# Side-chain preferences at a nanobody interface with NEDD8

The target was the ubiquitin-like protein NEDD8: MLIKVKTLTGKEIEIDIEPTDKVERIKERVEEKEGIPPQQQRLIYSGKQMNDEKTAADYKILGGSVLHLVLALRGGGGLRQ

The starting nanobody, numbered sequentially along its chain, was: QVQLQESGGGLVQPGGSLRLSCAASGFKERPLLMSWVRQAPGEGREWVSSIFVENGATYYDDSVKGRFTIARDNVKNTLYLLMDSLKSDDTAVYYCTTLVSLRGGLLVAEVWGQGTQVTVSS

The predicted pose of the binder on its target:
Amino acid sequence: MLIKVKTLTGKEIEIDIEPTDKVERIKERVEEKEGIPPQQQRLIYSGKQMNDEKTAADYKILGGSVLHLVLALRGGGGLRQ
Amino acid sequence: QVQLQESGGGLVQPGGSLRLSCAASGFKERPLLMSWVRQAPGEGREWVSSIFVENGATYYDDSVKGRFTIARDNVKNTLYLLMDSLKSDDTAVYYCTTLVSLRGGLLVAEVWGQGTQVTVSS
């Protein structure tokens, strides 16, 4: 399914994912397009920061969903979900 | 540097209401996402609600949807959580947290308050 990732500058990229893909995998696909290491990425969907070990299905992501990408100053703890 | 201070917690009976406040102070760094997160004793942190500052969009965890309302005062830079129909399993320390955009646009910092205790008990 195709989803959009929107950056702080308003740039949108499209990536193709499966519901079973982990968030870590999603970040790898963002790296392929943007060159940003997954460890520096924070993905936000429906106001919630996403956990690398959960899947797209766990966050109820559907085709056409918009994720927000921001960059962490340093790798670090996210929220537990 | 931005600092967050929560207030408004307390002891309340089931079915009661509270309004939490989160006062932001510090530099003029622009907040992007403002959130409430809670932690019950012996448990991990649980996301409660968020607001995107850019467009005012609000989001809620399913366990609080319809009972809690997140709001932001644009002038005072203060975040609120209006909690109605409180239940015993809402008992937790409630934290305000904010992602702020650093000068340069792409990087963010995550800022946390110290928390305010909410206890729902008969």

All structures and effects on binding described here were computed by structure prediction, and none was measured in the laboratory.

## The target's β-sheet and the binder's CDR3

The first variant combined S35→L in the binder's CDR1 with L99→N in CDR3. In the starting design, S35 only grazed target G47, while L99 rested against target Q49. The prediction flagged a possible loss of affinity, and the starting design remained the parent, the best design so far. No reliable pose emerged. Asparagine may have removed useful nonpolar surface, or leucine may have crowded position 35.

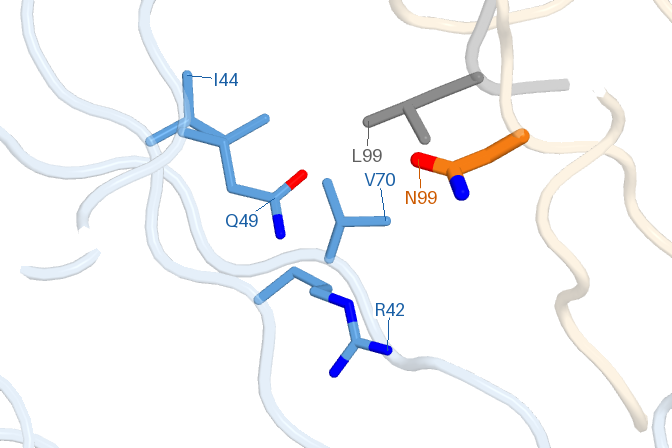
Binder L99→N near target R42, I44, Q49 and V70, with the old side chain in gray, the new one in orange and target residues in blue. Only one of the repeated predictions is pictured each time, with dashes for its possible hydrogen bonds; the text goes by what most predictions agree on, which may be fewer bonds.

The next variant paired L32→I with V108→T. Binder L32 lay against target L8, and V108 touched target V70 while sharing a backbone hydrogen bond with target L71. The predicted outcome was no real change in binding, so the parent was kept. Both new residues preserved these contacts, and T108 added hydrogen bonds to the backbone of target L71 and L73. Threonine resembles valine in shape but carries a hydroxyl, and the added bonding may only have repaid the cost of displacing water.

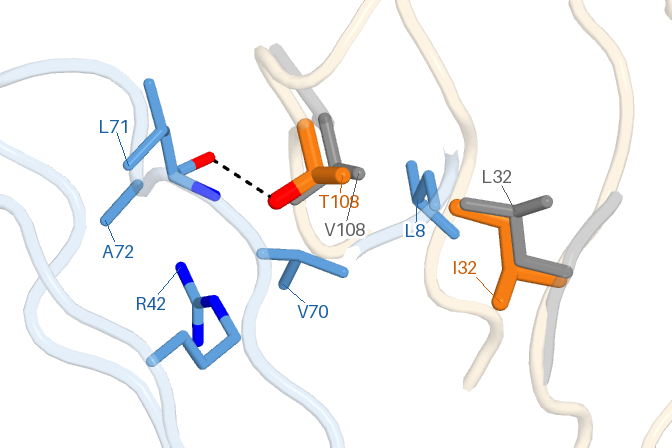
Binder V108→T and L32→I, with target L8, R42, V70 and L71.

L32→I and V108→T were then tried together with A109→E, at a binder alanine that scarcely reached target L73. All told, this variant was predicted to bind more strongly, and it became the parent. I32 and T108 made the same contacts as in the previous variant, and T108 also hydrogen-bonded to target R42. That arginine now lay against binder L99 and lost its salt bridge to binder E110. Since only A109→E separated the two variants, it accounted for the gain in this background. E109 itself hardly touched the target, so its effect was probably indirect.

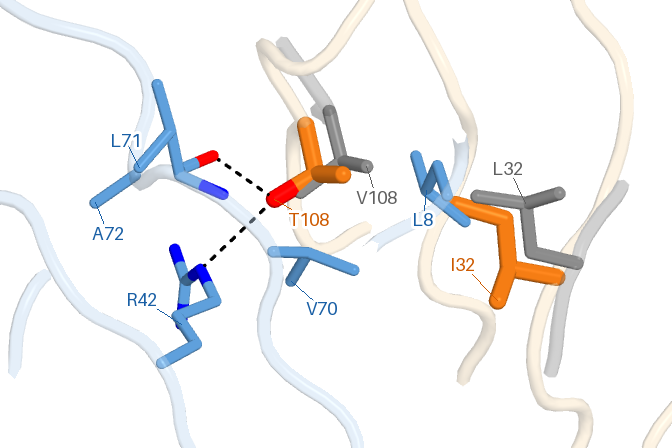
Binder V108→T and L32→I beside target L8, R42, V70, L71 and A72.

Within CDR3, L102→F, G105→D and L107→G were made together. Binder L102 packed against target L73, G105 brushed target L8, and L107 lightly touched target L71 and A72. The model suggested that affinity might be unchanged, and the mutations were not retained. F102 still met target L73, D105 had no stable contact, and G107 remained marginal, while binder L106 lost its backbone hydrogen bond to target L71. Phenylalanine plausibly stood in for leucine, and position 107 had little packing to lose in this parent.

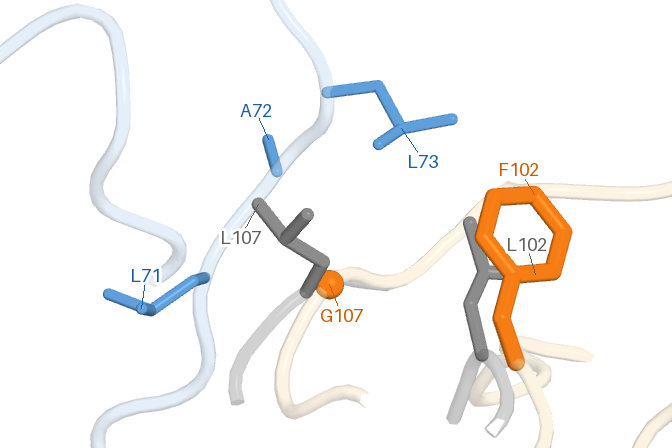
Binder L107→G and L102→F, with target L71, A72 and L73.

Another variant carried Y59→S, L99→S and L107→Y. Binder Y59, in CDR2, covered target S46 and G47, L99 leaned on target R42, and L107 skimmed target L71 and A72. The computed outcome was a large loss of binding, and the parent stood. The complex could not be modelled with confidence. Replacing two substantial packing residues with serine probably removed useful surface, although a contribution from the new tyrosine could not be excluded.

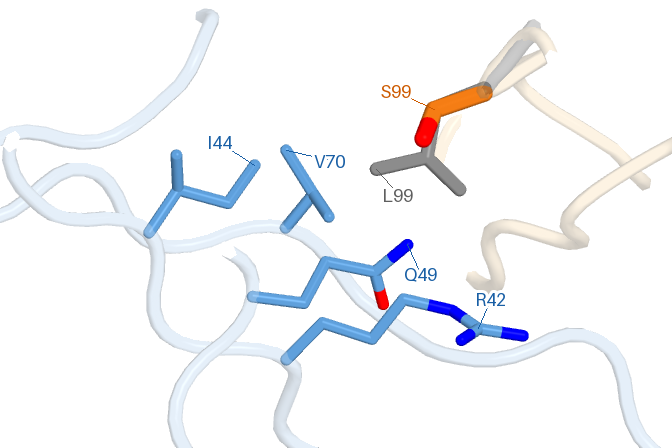
Binder L99→S laid onto the parent's pose, with target R42, I44, Q49 and V70.

## The surface around target L8, G47 and H68

S101→L and G105→T altered two small CDR3 residues, each in only glancing contact with target L8. Overall, the variant was predicted to bind much more strongly, and both mutations were carried forward. L101 now packed against target L8, whereas T105 made no lasting contact. Binder L106 moved onto target T9, giving up its contacts with target L8 and L71, including the backbone hydrogen bond. Covering an exposed target leucine with another nonpolar side chain was the likeliest source of the gain, though T105 may have helped reshape the loop.

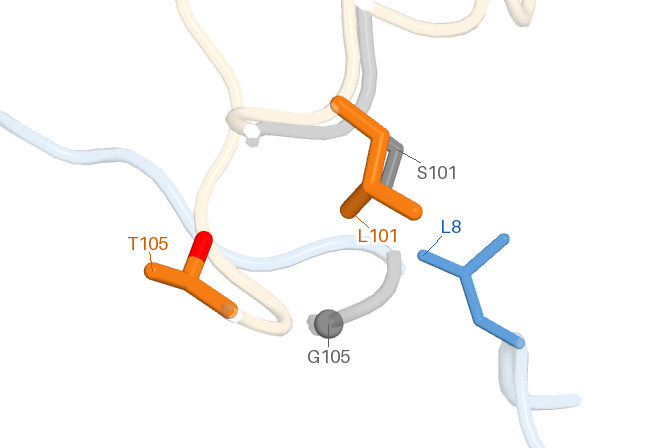
Binder S101→L and G105→T beside target L8.

R30→T, F52→R and L99→G spanned all three binder loops. R30 had barely reached target L8, F52 lay on target H68, and L99 lay on target R42. The prediction flagged a possible large loss of affinity, and the variant was dropped. It yielded no dependable pose. Glycine would have removed the packing at position 99, and arginine would have put a charge where an aromatic ring had been, so either could have been responsible.

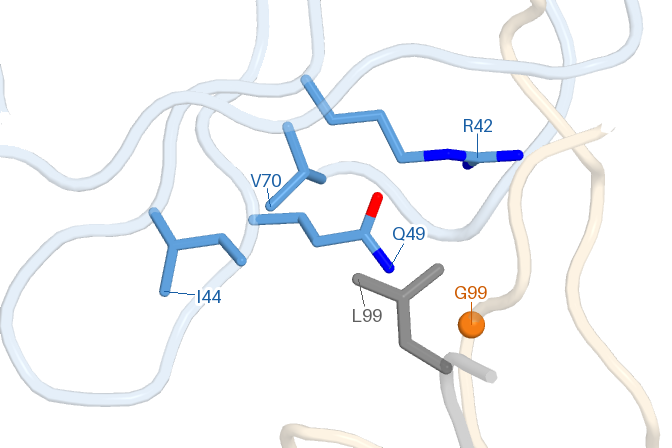
Binder L99→G placed on the parent's pose, near target R42, I44, Q49 and V70.

E29→G was next combined with F52→W. Binder E29 had no consistent target contact, while F52 rested on target H68. The modelled outcome was a gain in binding, and this variant became the parent. W52 retained target H68 and also reached target I44, while G29 stayed out of contact. The larger indole ring may have covered more of this nonpolar surface, but an effect of glycine on the shape of CDR1 remained possible.

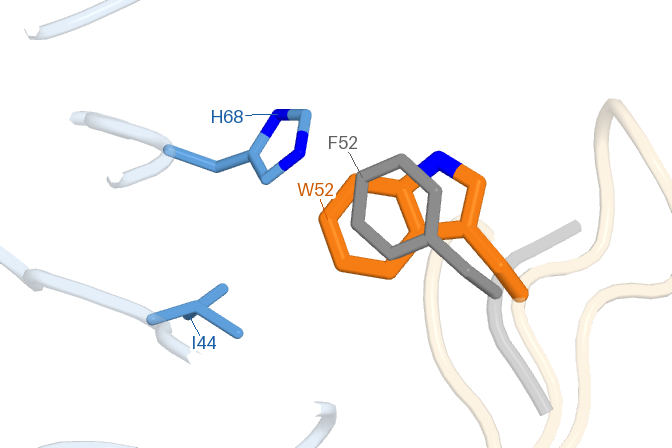
Binder F52→W, with target I44 and H68.

S35→E and S50→R both lay near target G47. Binder S35 touched it only faintly, whereas S50 sat against it and hydrogen-bonded to its backbone. Taken together, the mutations were predicted to weaken binding greatly, and neither was kept. The model found no convincing bound arrangement. Because glycine lacks a side chain, the target backbone can approach closely here, which probably left little room for long, charged replacements.

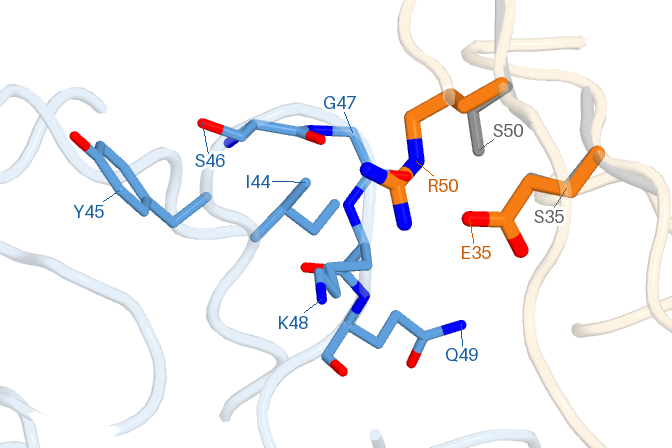
Binder S50→R and S35→E laid onto the parent's pose, beside target I44 through Q49.

## Target R42, Q49 and the C-terminal tail

L107→Y and E110→Y placed tyrosines in CDR3. In this parent, binder L107 packed against target L71 and L73, while E110 hydrogen-bonded to target Q49 and touched target G78. The model pointed to a possible loss of affinity, leaving the parent in place. Both tyrosines kept the old contacts, with Y107 adding target A72 and Y110 adding target R42 and L79. Elsewhere, however, binder L99 parted from target Q49, binder L102 from target L73, and binder R45 from target Q81. The rings may have gained their local contacts at the expense of the surrounding fit.

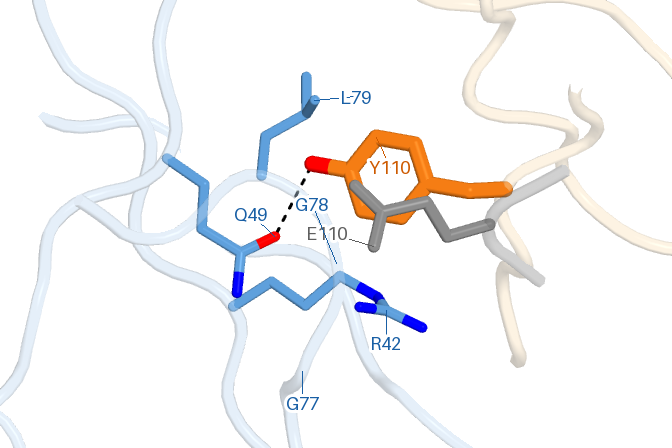
Binder E110→Y, with target R42, Q49, G78 and L79.

The following variant joined K28→T and L99→W to the reversion W52→F. Binder K28 had no regular partner, W52 spanned target I44 and H68, and L99 contacted target R42 and Q49. The predicted outcome was a large loss of binding, and the variant was set aside. T28 remained out of contact, F52 lost target I44, and W99 kept only target R42. The salt bridge from binder D62 to target K60 also disappeared, as did hydrogen bonds from binder T108 to target R42 and from binder E110 to target Q49. Such widespread changes suggested that the bulky W99 had shifted the binder.

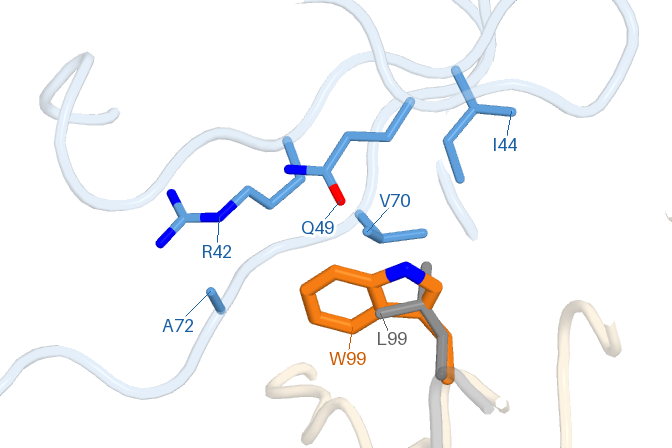
Binder L99→W among target R42, I44, Q49, V70 and A72.

W52→F was also paired with L99→I, again altering the binder residues that met target I44 and H68 and target R42 and Q49, respectively. On balance, the variant was expected to bind more weakly, and it was not adopted. F52 retained only target H68, and I99 only target R42. Binder I32 lost target L8, although binder E110 regained its salt bridge to target R42. Isoleucine branches closer to the backbone than leucine and may have fitted less well, but its effect could not be separated from that of the smaller ring.

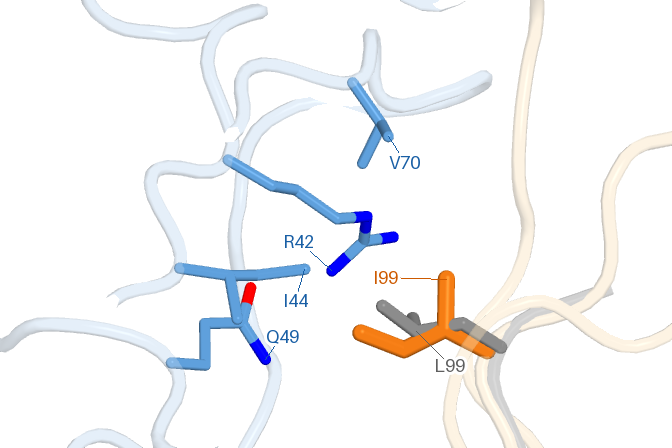
Binder L99→I near target R42, I44, Q49 and V70.

## The binder's loops across the interface

N55→S in CDR2 accompanied L101→G in CDR3. Binder N55 made no persistent target contact, whereas L101 lay against target L8. The prediction flagged a possible steep fall in affinity, and the parent was retained. Neither S55 nor G101 held a contact with the target. Uncovering target L8 was the simplest explanation, in keeping with the earlier gain when L101 was introduced, although glycine may also have loosened the loop.

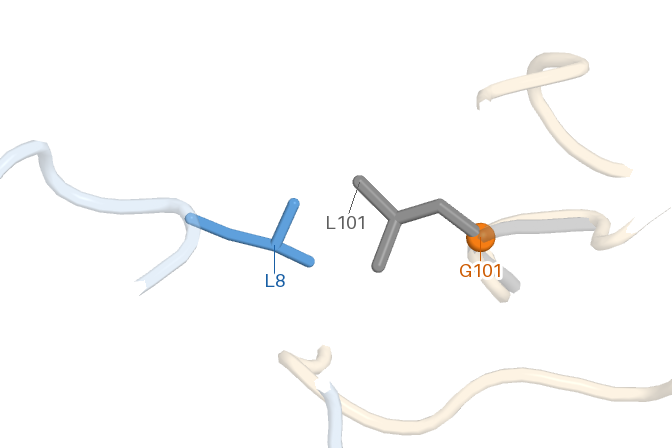
Binder L101→G beside target L8.

E109→W and E110→S replaced adjacent binder glutamates. E109 only brushed target R42, while E110 hydrogen-bonded to target Q49 and rested on target G78. The computed outcome was a large loss of binding, so both glutamates stayed. No trustworthy pose was available to explain it. Removing negative charge near target R42 may have been costly, as may adding a large ring next to the backbone pairing at binder T108.

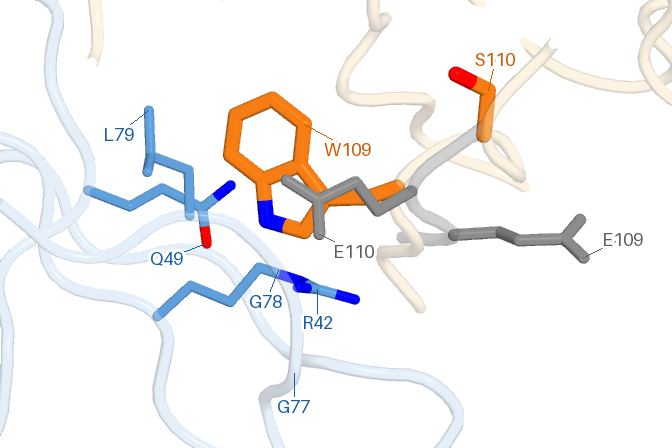
Binder E109→W and E110→S placed on the parent's pose, with target R42, Q49, G78 and L79.

W52→L was then combined with E110→N, replacing the binder ring over target I44 and H68 and the glutamate beside target Q49 and G78. All told, the variant was predicted to bind about as well as the parent, which was kept. N110 preserved the hydrogen bond to target Q49, but L52 scarcely touched target H68. Binder I32, R45 and L107 also lost contacts with target L8, Q81 and L71, respectively. The contacts did not explain this tolerance, which implied that neither the ring at 52 nor the charge at 110 was indispensable.

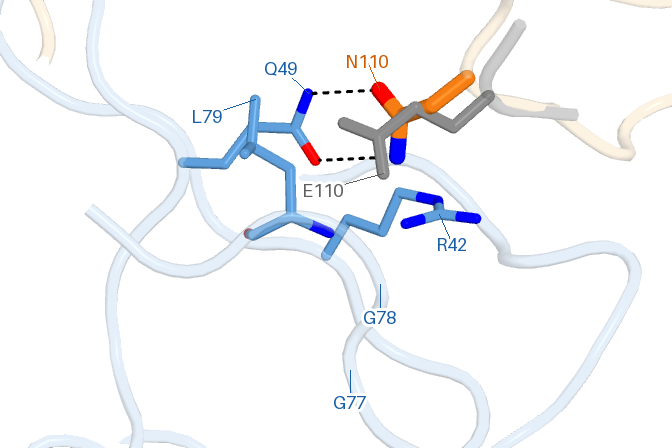
Binder E110→N near target R42, Q49, G78 and L79.

A further variant contained S35→F, Y59→R and L102→Y. Binder S35 lay at the fringe of target G47, Y59 covered target S46 and G47, and L102 met target L73. The model signalled a possible large loss of affinity, and the mutations were discarded. The binder could not be placed reliably. As in the other variants that enlarged S35, crowding near target G47 was plausible, but the accompanying mutations prevented a firm assignment.

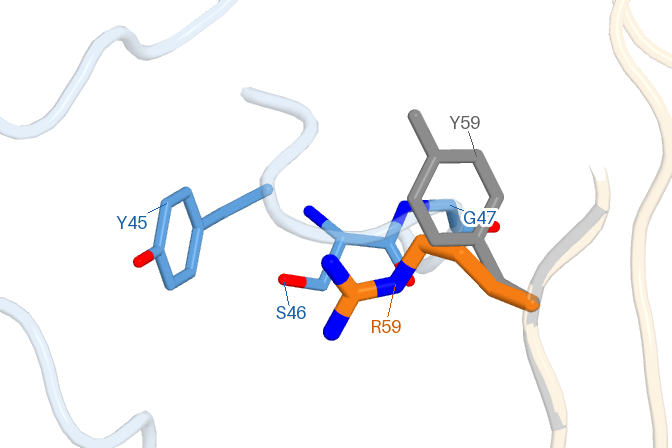
Binder Y59→R laid onto the parent's pose, with target Y45, S46 and G47.

L101→G and L107→G removed the binder side chains that packed against target L8 and against target L71 and L73, respectively. The predicted outcome was a large loss of binding, and the parent was unchanged. G101 lost steady contact and G107 only skimmed target L71, A72 and L73, although binder E110 recovered its salt bridge to target R42. L101→G was the more likely cause, since both variants containing it fared much worse, whereas L107→G had been tolerated in an earlier combination.

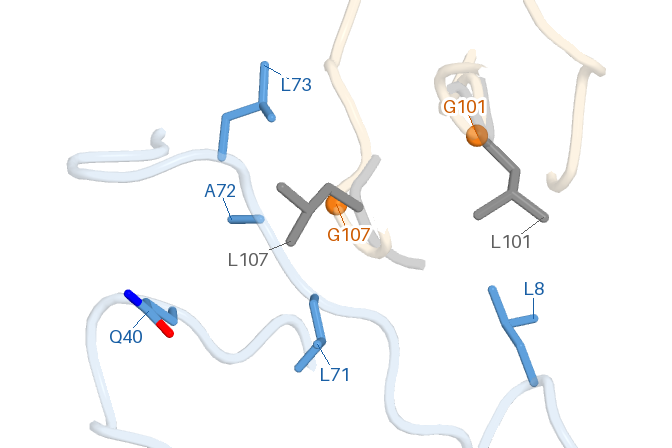
Binder L107→G and L101→G, with target L8, L71, A72 and L73.

## The assembled interface

The best design overall carried E29→G, L32→I, F52→W, S101→L, G105→T, V108→T and A109→E. Its interface was modelled with confidence, and it was predicted to bind far more strongly than the starting nanobody.

Its sequence was: QVQLQESGGGLVQPGGSLRLSCAASGFKGRPILMSWVRQAPGEGREWVSSIWVENGATYYDDSVKGRFTIARDNVKNTLYLLMDSLKSDDTAVYYCTTLVLLRGTLLTEEVWGQGTQVTVSS

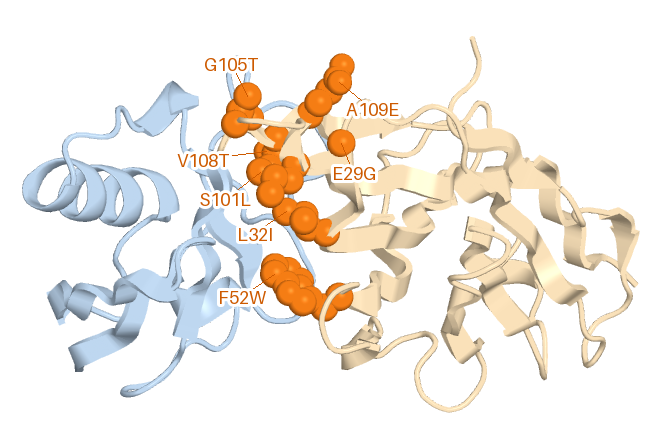
The whole final complex, with the target in pale blue, the binder in pale orange and side chains that differ from the start as orange spheres.

The predictions favored nonpolar coverage of the NEDD8 surface around L8, I44 and H68. The best-supported choices were leucine at binder position 101, against target L8, and leucine at 99, against target R42 and Q49. Every variant that replaced either leucine fared worse, although none changed it alone. Tryptophan at binder position 52 accompanied a gain but appeared replaceable.

Along the target's final strand and tail, the favored design paired backbones through binder T108 and placed leucines at 102 and 107. Glutamate at 109 helped despite little direct contact, and position 110 accommodated glutamate or asparagine as a hydrogen-bond partner for target Q49. Around target G47, the predictions favored keeping the binder's small serines at 35 and 50 and its tyrosine at 59. They disfavored combinations that put bulky or charged residues beside that turn, large rings at binder positions 99, 109 or 110, or glycine in place of the leucines at 99 and 101.